Biochemist: An arginine sits on one strand of this target, offering both a positive charge and a long, flat side chain to lie against. The protein is ATP-dependent DNA helicase II from Actinomycetes, possibly just one domain, and the binder is a nanobody.

The target sequence: MKPPRAARRRHLPTSPFEPPPPAPPVKVFDVADRVTHDKYGLGRVTEVEAHAVLVDFGARTVRILAPYAKLFPL

The starting nanobody: QLQLVESGGGLVQAGGSLRLSCTASGSVSGMGWFRQGPGKEREFVASIKVKNGNTYYVDSVKGRFTISRDNAKNTLYLQMNSLKSEDTAVYYCAADDLGKPNSPPHWGKGTRVTVSS

Here is the predicted structure of the unmutated complex.
Amino acid sequence: MKPPRAARRRHLPTSPFEPPPPAPPVKVFDVADRVTHDKYGLGRVTEVEAHAVLVDFGARTVRILAPYAKLFPL
Amino acid sequence: QLQLVESGGGLVQAGGSLRLSCTASGSVSGMGWFRQGPGKEREFVASIKVKNGNTYYVDSVKGRFTISRDNAKNTLYLQMNSLKSEDTAVYYCAADDLGKPNSPPHWGKGTRVTVSS
């Protein structure tokens, strides 16, 4: 019985060895900050927790976890 | 009432550059640029906090766009380099009123940027 996968598989010609990327800057938010979210739109920070913020987007308040990749201050 | 006056939009070829400006009529705590492409919802592009000068960018424009502010002129700039067809949009200036943090943000009328191939 033949093996189910190809007998030869090409790897990429080089295996890149890169230094790790620098740590991204830590985003910091304060209560009352005007913010925008890629999905939820414009909102206002109502509460700040150690690793999350609560944001009022009008229709509802959403808890957003660090590192806040899709949340930006205005 | 805080007003925002935008300028600098136009037609530019892919790979080209354009600089947008937005002048605010009063004190602001933050300013930013948003854009709305054809058939799309308005999306965040870049912002700057007036208090500390910190800048923020959506990933798709990092390294190509630079936001800056001239405090003396109360004017926000967006330098757009290496423009791509997907950057075609109406670009809106937005600002948060320094003295009224509970008010809705203020928006400009928008300036159209068209990137042709």

Structural biologist: All structures and binding effects here are computed, not measured. Numbering runs sequentially along each chain, with no antibody scheme. Each variant is compared with the parent, the best design so far.

Biochemist: Take Y56M on the binder first. Gain, loss, or wash?

Structural biologist: The starting design has no reliable pose, so Tyr56, like every binder residue, has no assignable partners. The prediction is a loss. The variant is also unplaced, leaving the reason open.

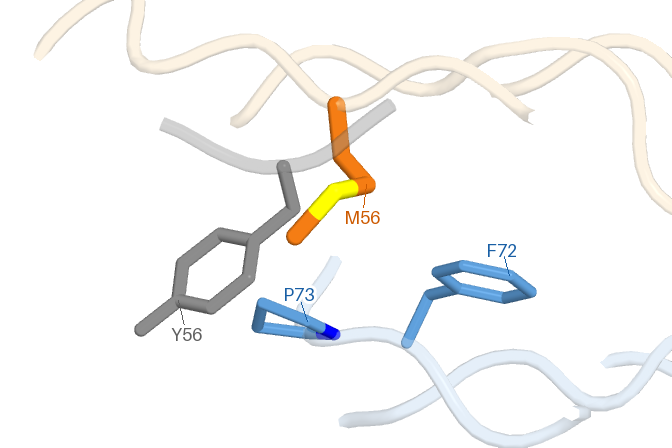
Y56M near target Phe72 and Pro73, with the old side chain gray, the new one orange and target residues blue. Throughout, dashed lines are the polar contacts of just the one model drawn; the description keeps to bonds found in a majority of the models.

Biochemist: Does D96E with P104W compromise binding?

Structural biologist: Yes, the pair is predicted to compromise it. No dependable pose emerges, and the longer acid's effect can't be separated from the tryptophan's.

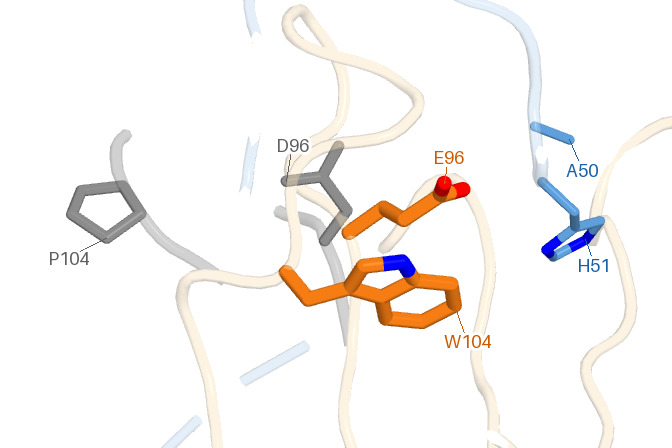
D96E and P104W near target Ala50 and His51, with the old binder overlaid on the new pose.

Biochemist: Is binding impaired by N102Q?

Structural biologist: Yes, impaired in the model. The amide stays and reaches one carbon further, but there are no trustworthy contacts to interpret.

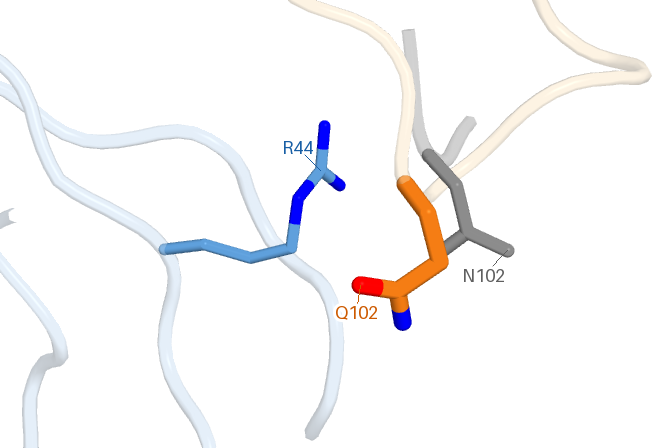
N102Q with target Arg44.

Biochemist: Does G30A undermine the parent?

Structural biologist: It's predicted to, yes. Even a methyl might crowd this spot or restrict the backbone, though without a settled pose that's conjecture.

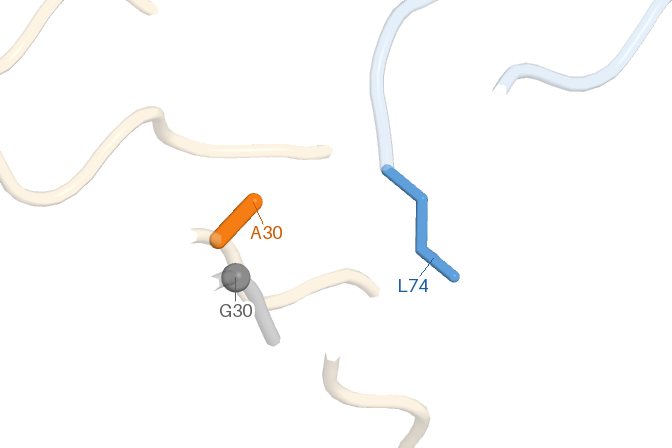
G30A with target Leu74.

Biochemist: Quick check on S47D: gain, loss, or wash?

Structural biologist: A computed loss. A small hydroxyl gives way to a charged carboxylate, but where it faces remains uncertain.

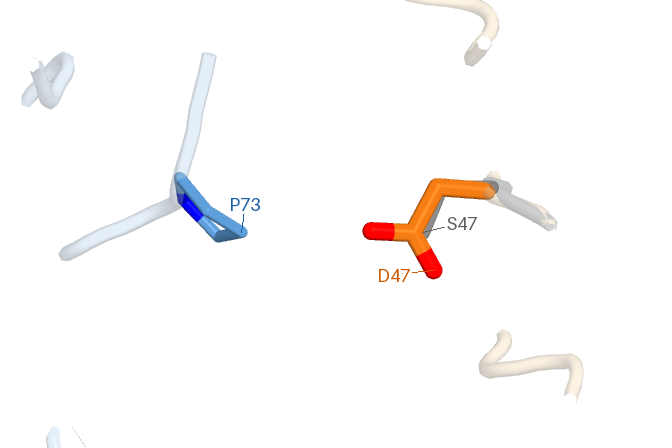
S47D near target Pro73, with the old binder overlaid on the new pose.

Biochemist: Do N102D and S103E together compromise binding?

Structural biologist: Yes, predicted binding suffers. Two added acids yield no convincing pose, and neither can be blamed alone.

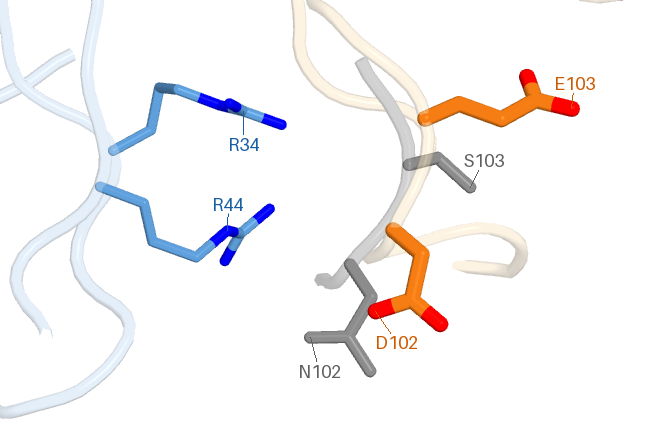
N102D and S103E with target Arg34 and Arg44.

Biochemist: Is binding impaired by N52G plus P105A?

Structural biologist: Yes, the model has it impaired. Both mutations can loosen the backbone, but the docking is too uncertain to show a cause.

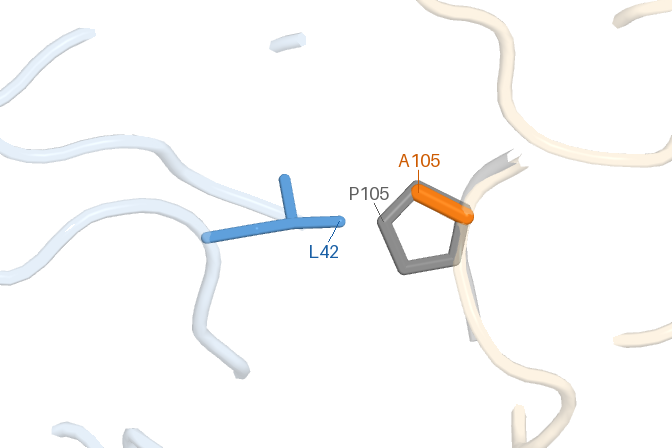
P105A near target Leu42, with the old binder overlaid on the new pose.

Biochemist: Does M31R undermine the parent?

Structural biologist: No, it's predicted to keep pace, still with no clear docking. The starting design remains the parent.

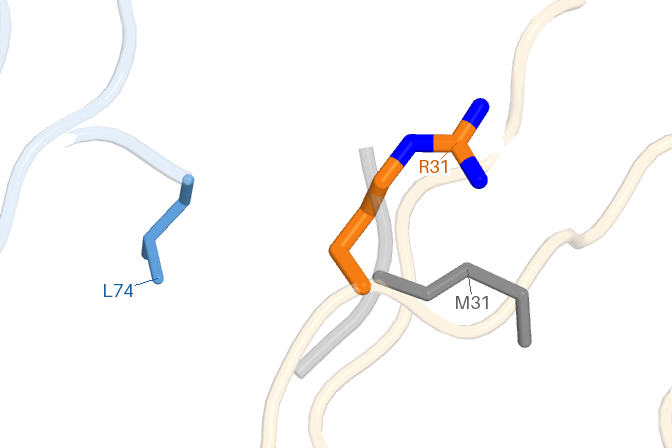
M31R with target Leu74.

Biochemist: And P105A alone: gain, loss, or wash?

Structural biologist: Binder Pro105 has no assignable contacts, and replacing it is a predicted gain, making this the parent. A definite pose appears, with Ala105 grazing target Arg34 and Leu42. So little contact suggests the benefit comes from freeing the loop of proline's constraint. It also points to N52G as the liability in the earlier pair.

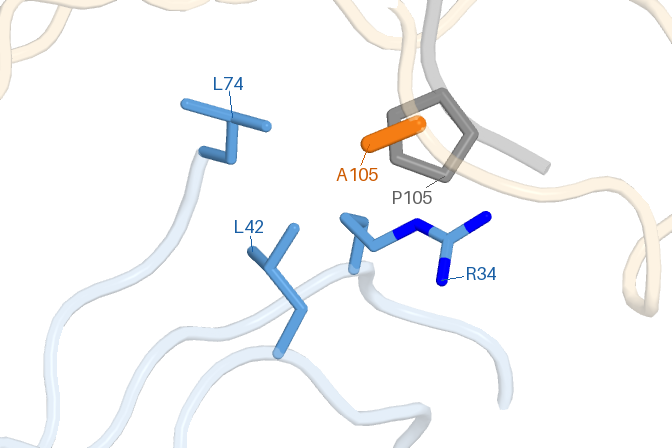
P105A with target Arg34, Leu42 and Leu74.

Biochemist: Does Y56W compromise binding relative to this parent?

Structural biologist: Binder Tyr56 rests against target Pro73. Yes, tryptophan compromises predicted binding, and the pose becomes uncertain. Aromatic rings stack well on proline, but the larger indole may fit this spot less well.

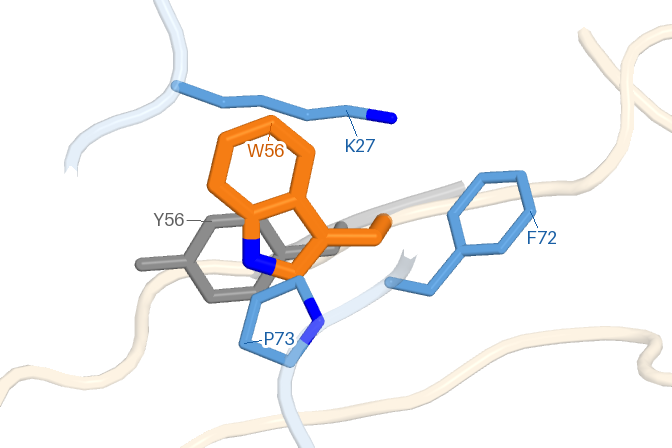
Y56W with target Lys27, Phe72 and Pro73.

Biochemist: Is binding impaired by G32D?

Structural biologist: Binder Gly32 just brushes target Leu74. Yes, severely impaired in the model, with no reliable pose left. Leu74 is hydrophobic and ends the chain shown, so an acid might be both cramped and repelled by the terminal carboxylate.

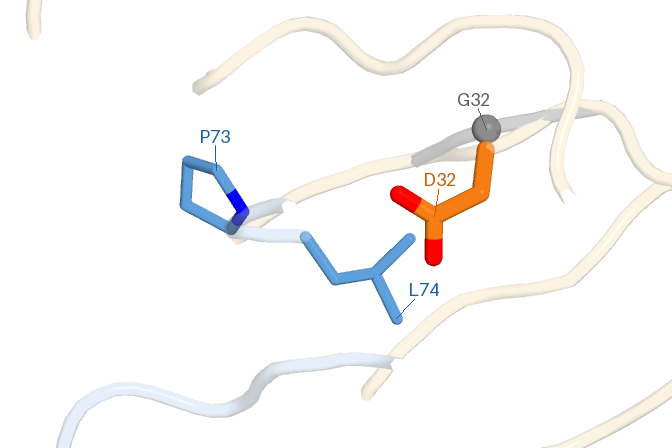
G32D overlaid on the parent's pose, with target Pro73 and Leu74.

Biochemist: Does D96F undermine what the parent already does well?

Structural biologist: Binder Asp96 lies against target Arg34 and forms salt bridges with it and Arg44. No, the mutation builds on the parent, with a large predicted gain, and is carried forward. Phe96 gives up both bridges and packs against target Arg34 and Leu42. Elsewhere, binder Phe44 meets target Leu74, binder Lys51 pairs with target Asp30, and binder Pro101 hydrogen-bonds through its backbone to Arg34. Exposed salt bridges compete with water, so a ring covering arginine and leucine is plausibly worth more.

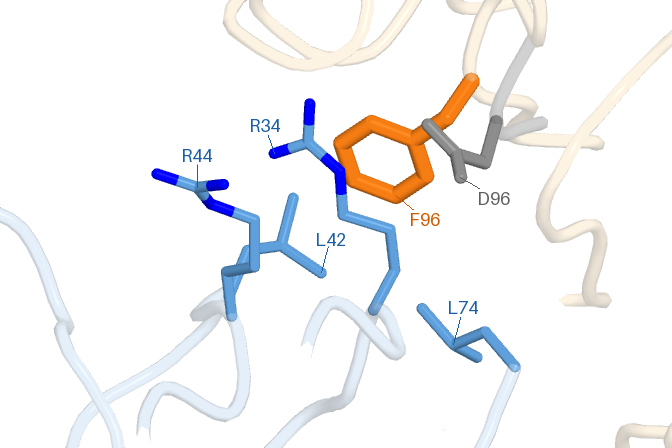
D96F with target Arg34, Leu42, Arg44 and Leu74.

Biochemist: Quick check on Y56L: gain, loss, or wash?

Structural biologist: Binder Tyr56 now touches target Lys27 as well as Pro73. Leucine is a large predicted loss, and the docking turns unreliable. Hydrophobicity alone seems insufficient; tyrosine's flat ring probably matters.

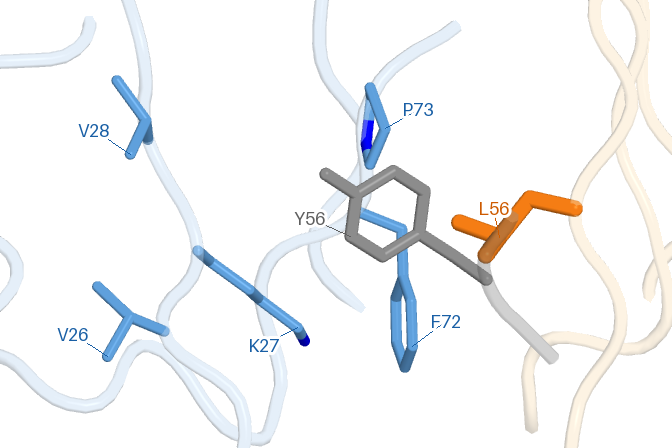
Y56L with target Lys27, Phe72 and Pro73.

Biochemist: Does G30I compromise binding?

Structural biologist: Binder Gly30 has only glancing contact with target Leu74. Yes, predicted binding falls sharply, and no firm pose survives. Since alanine also fares worse, this position probably needs glycine's small size or backbone freedom.

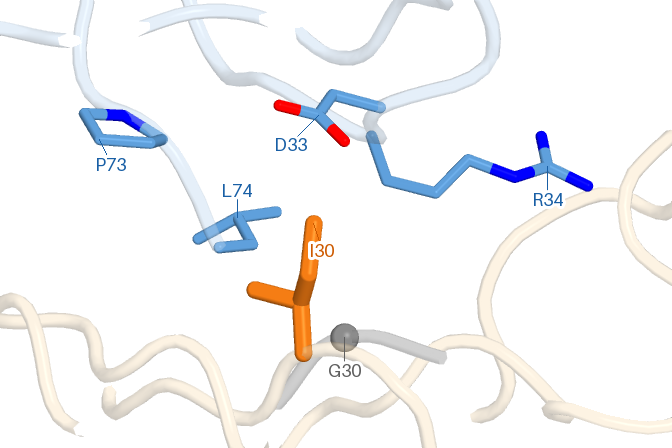
G30I overlaid on the parent's pose, with target Asp33, Arg34, Pro73 and Leu74.

Biochemist: Is binding impaired by S103G?

Structural biologist: Binder Ser103 hydrogen-bonds to target Arg34 through its backbone. Predicted binding is enhanced, so this becomes the parent. Gly103 keeps that bond, and the backbone of binder Lys100 adds another to Arg34. Glycine may let the loop curl more closely around the arginine.

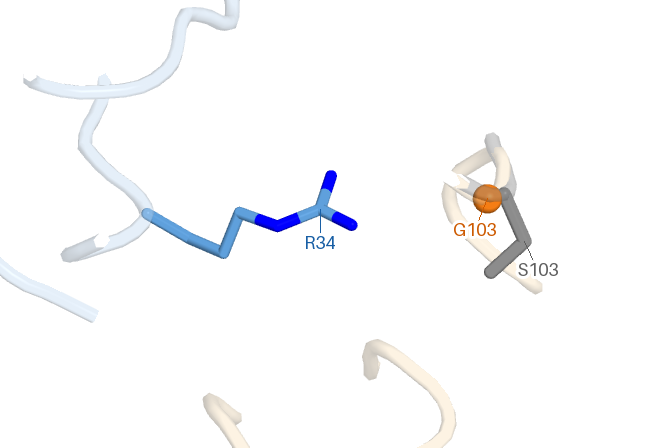
S103G with target Arg34.

Biochemist: Does K51R with Y56W undermine the parent?

Structural biologist: Binder Lys51 forms a salt bridge with target Asp30, and binder Tyr56 sits on target Pro73. Yes, the pair undermines predicted binding. Arg51 finds no steady partner, while Trp56 spreads across target Pro25, Val26, Lys27 and Pro73. Binder Phe96 trades target Leu42 for Leu74, and binder Lys100 loses its bond to Arg34. The broader contact may pull the binder out of register. That fits the earlier Y56W result, though either mutation could contribute here.

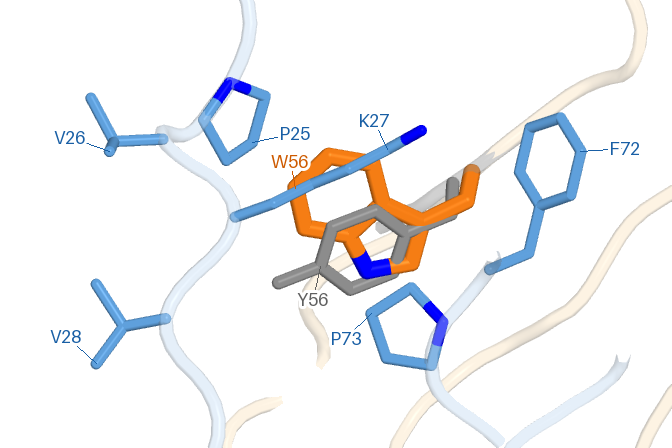
Y56W with target Pro25, Val26, Lys27 and Pro73.

Biochemist: I48E with K51G: gain, loss, or wash?

Structural biologist: Binder Ile48 skims target Leu74, and binder Lys51 has its bridge to Asp30. A predicted gain, and both mutations are kept. Glu48 still only skims Leu74, and Gly51 loses the bridge. However, binder Lys49 now leans on target Pro73, and binder Val50 makes a backbone-to-backbone hydrogen bond with Leu74. This segment seems to settle against the target's tail, though neither mutation can take sole credit.

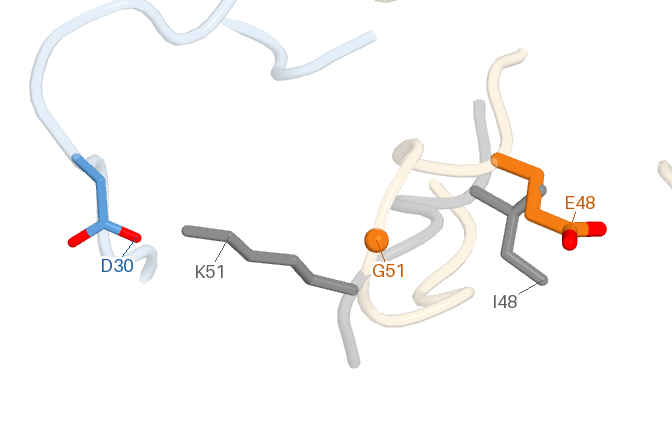
I48E and K51G with target Asp30.

Biochemist: Does K49W compromise binding?

Structural biologist: Binder Lys49 forms a salt bridge with target Asp33 and lies along Pro73 and Leu74. Yes, heavily, according to the model, which can no longer place the binder with confidence. The rigid indole may be too bulky for that space.

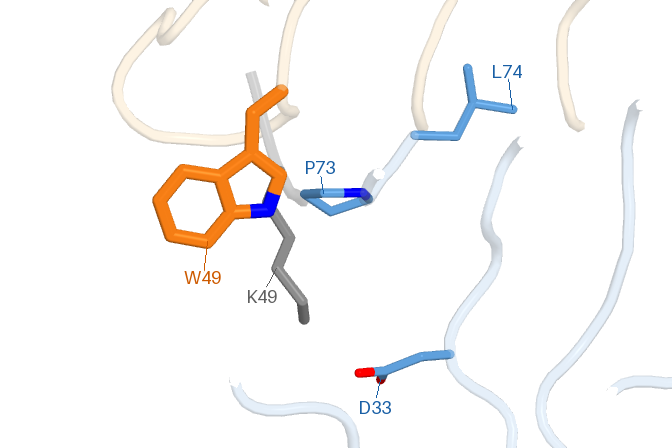
K49W with target Asp33, Pro73 and Leu74.

Biochemist: Is binding impaired by K49Y, replacing that same lysine and its contacts?

Structural biologist: No, predicted binding is roughly preserved, and the parent stays. Binder Tyr49 hydrogen-bonds to target Asp33 and packs against it and Pro73, while binder Tyr56 picks up target Phe72. So the positive charge looks dispensable if a side chain fits and offers Asp33 a polar tip.

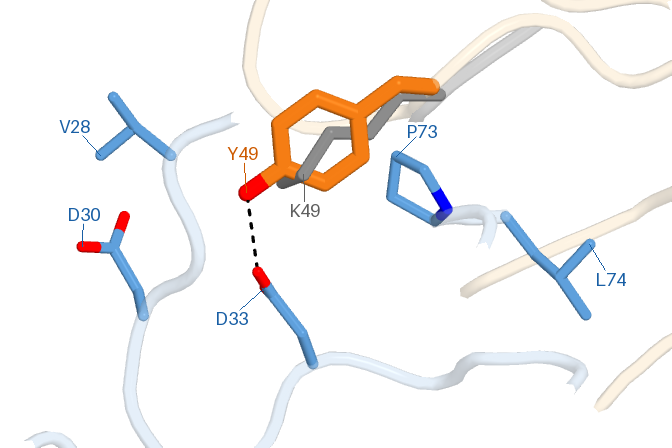
K49Y with target Asp33, Pro73 and Leu74.

Biochemist: Which design comes out best overall?

Structural biologist: The one carrying I48E, K51G, D96F, S103G and P105A. It is predicted to bind far better than the start, with a confidently modelled interface.

Its sequence: QLQLVESGGGLVQAGGSLRLSCTASGSVSGMGWFRQGPGKEREFVASEKVGNGNTYYVDSVKGRFTISRDNAKNTLYLQMNSLKSEDTAVYYCAAFDLGKPNGPAHWGKGTRVTVSS

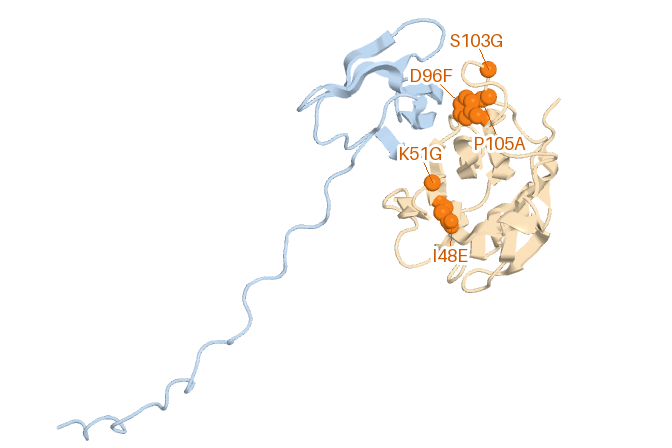
The whole final complex, with the target pale blue, the binder pale orange and side chains that differ from the start as orange spheres.

Biochemist: So what does this target want from a binder?

Structural biologist: The predictions favor surrounding target Arg34 with a ring and a pliable loop. Binder Phe96 covers Arg34 and Leu42, while the backbones of binder Lys100, Pro101 and Gly103 hydrogen-bond to that arginine. Small residues at 103 and 105 seem to help. Binder Asn102 hydrogen-bonds to target Arg44, and its short amide is preferred over glutamine.

The target's tail is the other anchor. Binder Tyr56 lies on target Pro73 and Lys27, binder Ser47 bonds to the Pro73 backbone, and binder Val50 pairs its backbone with that of Leu74. Binder position 49 takes lysine or tyrosine to reach target Asp33. The binder's Phe34, Phe44 and Trp107 between them cover target Thr36, Leu42 and Phe72, though no variant tests them.

The predictions disfavor larger residues at binder Gly30, aspartate at 32 or 47, tryptophan at 49, and methionine, leucine or tryptophan at 56. They also caution against protecting every salt bridge: here, close packing and backbone hydrogen bonds appear to count for more.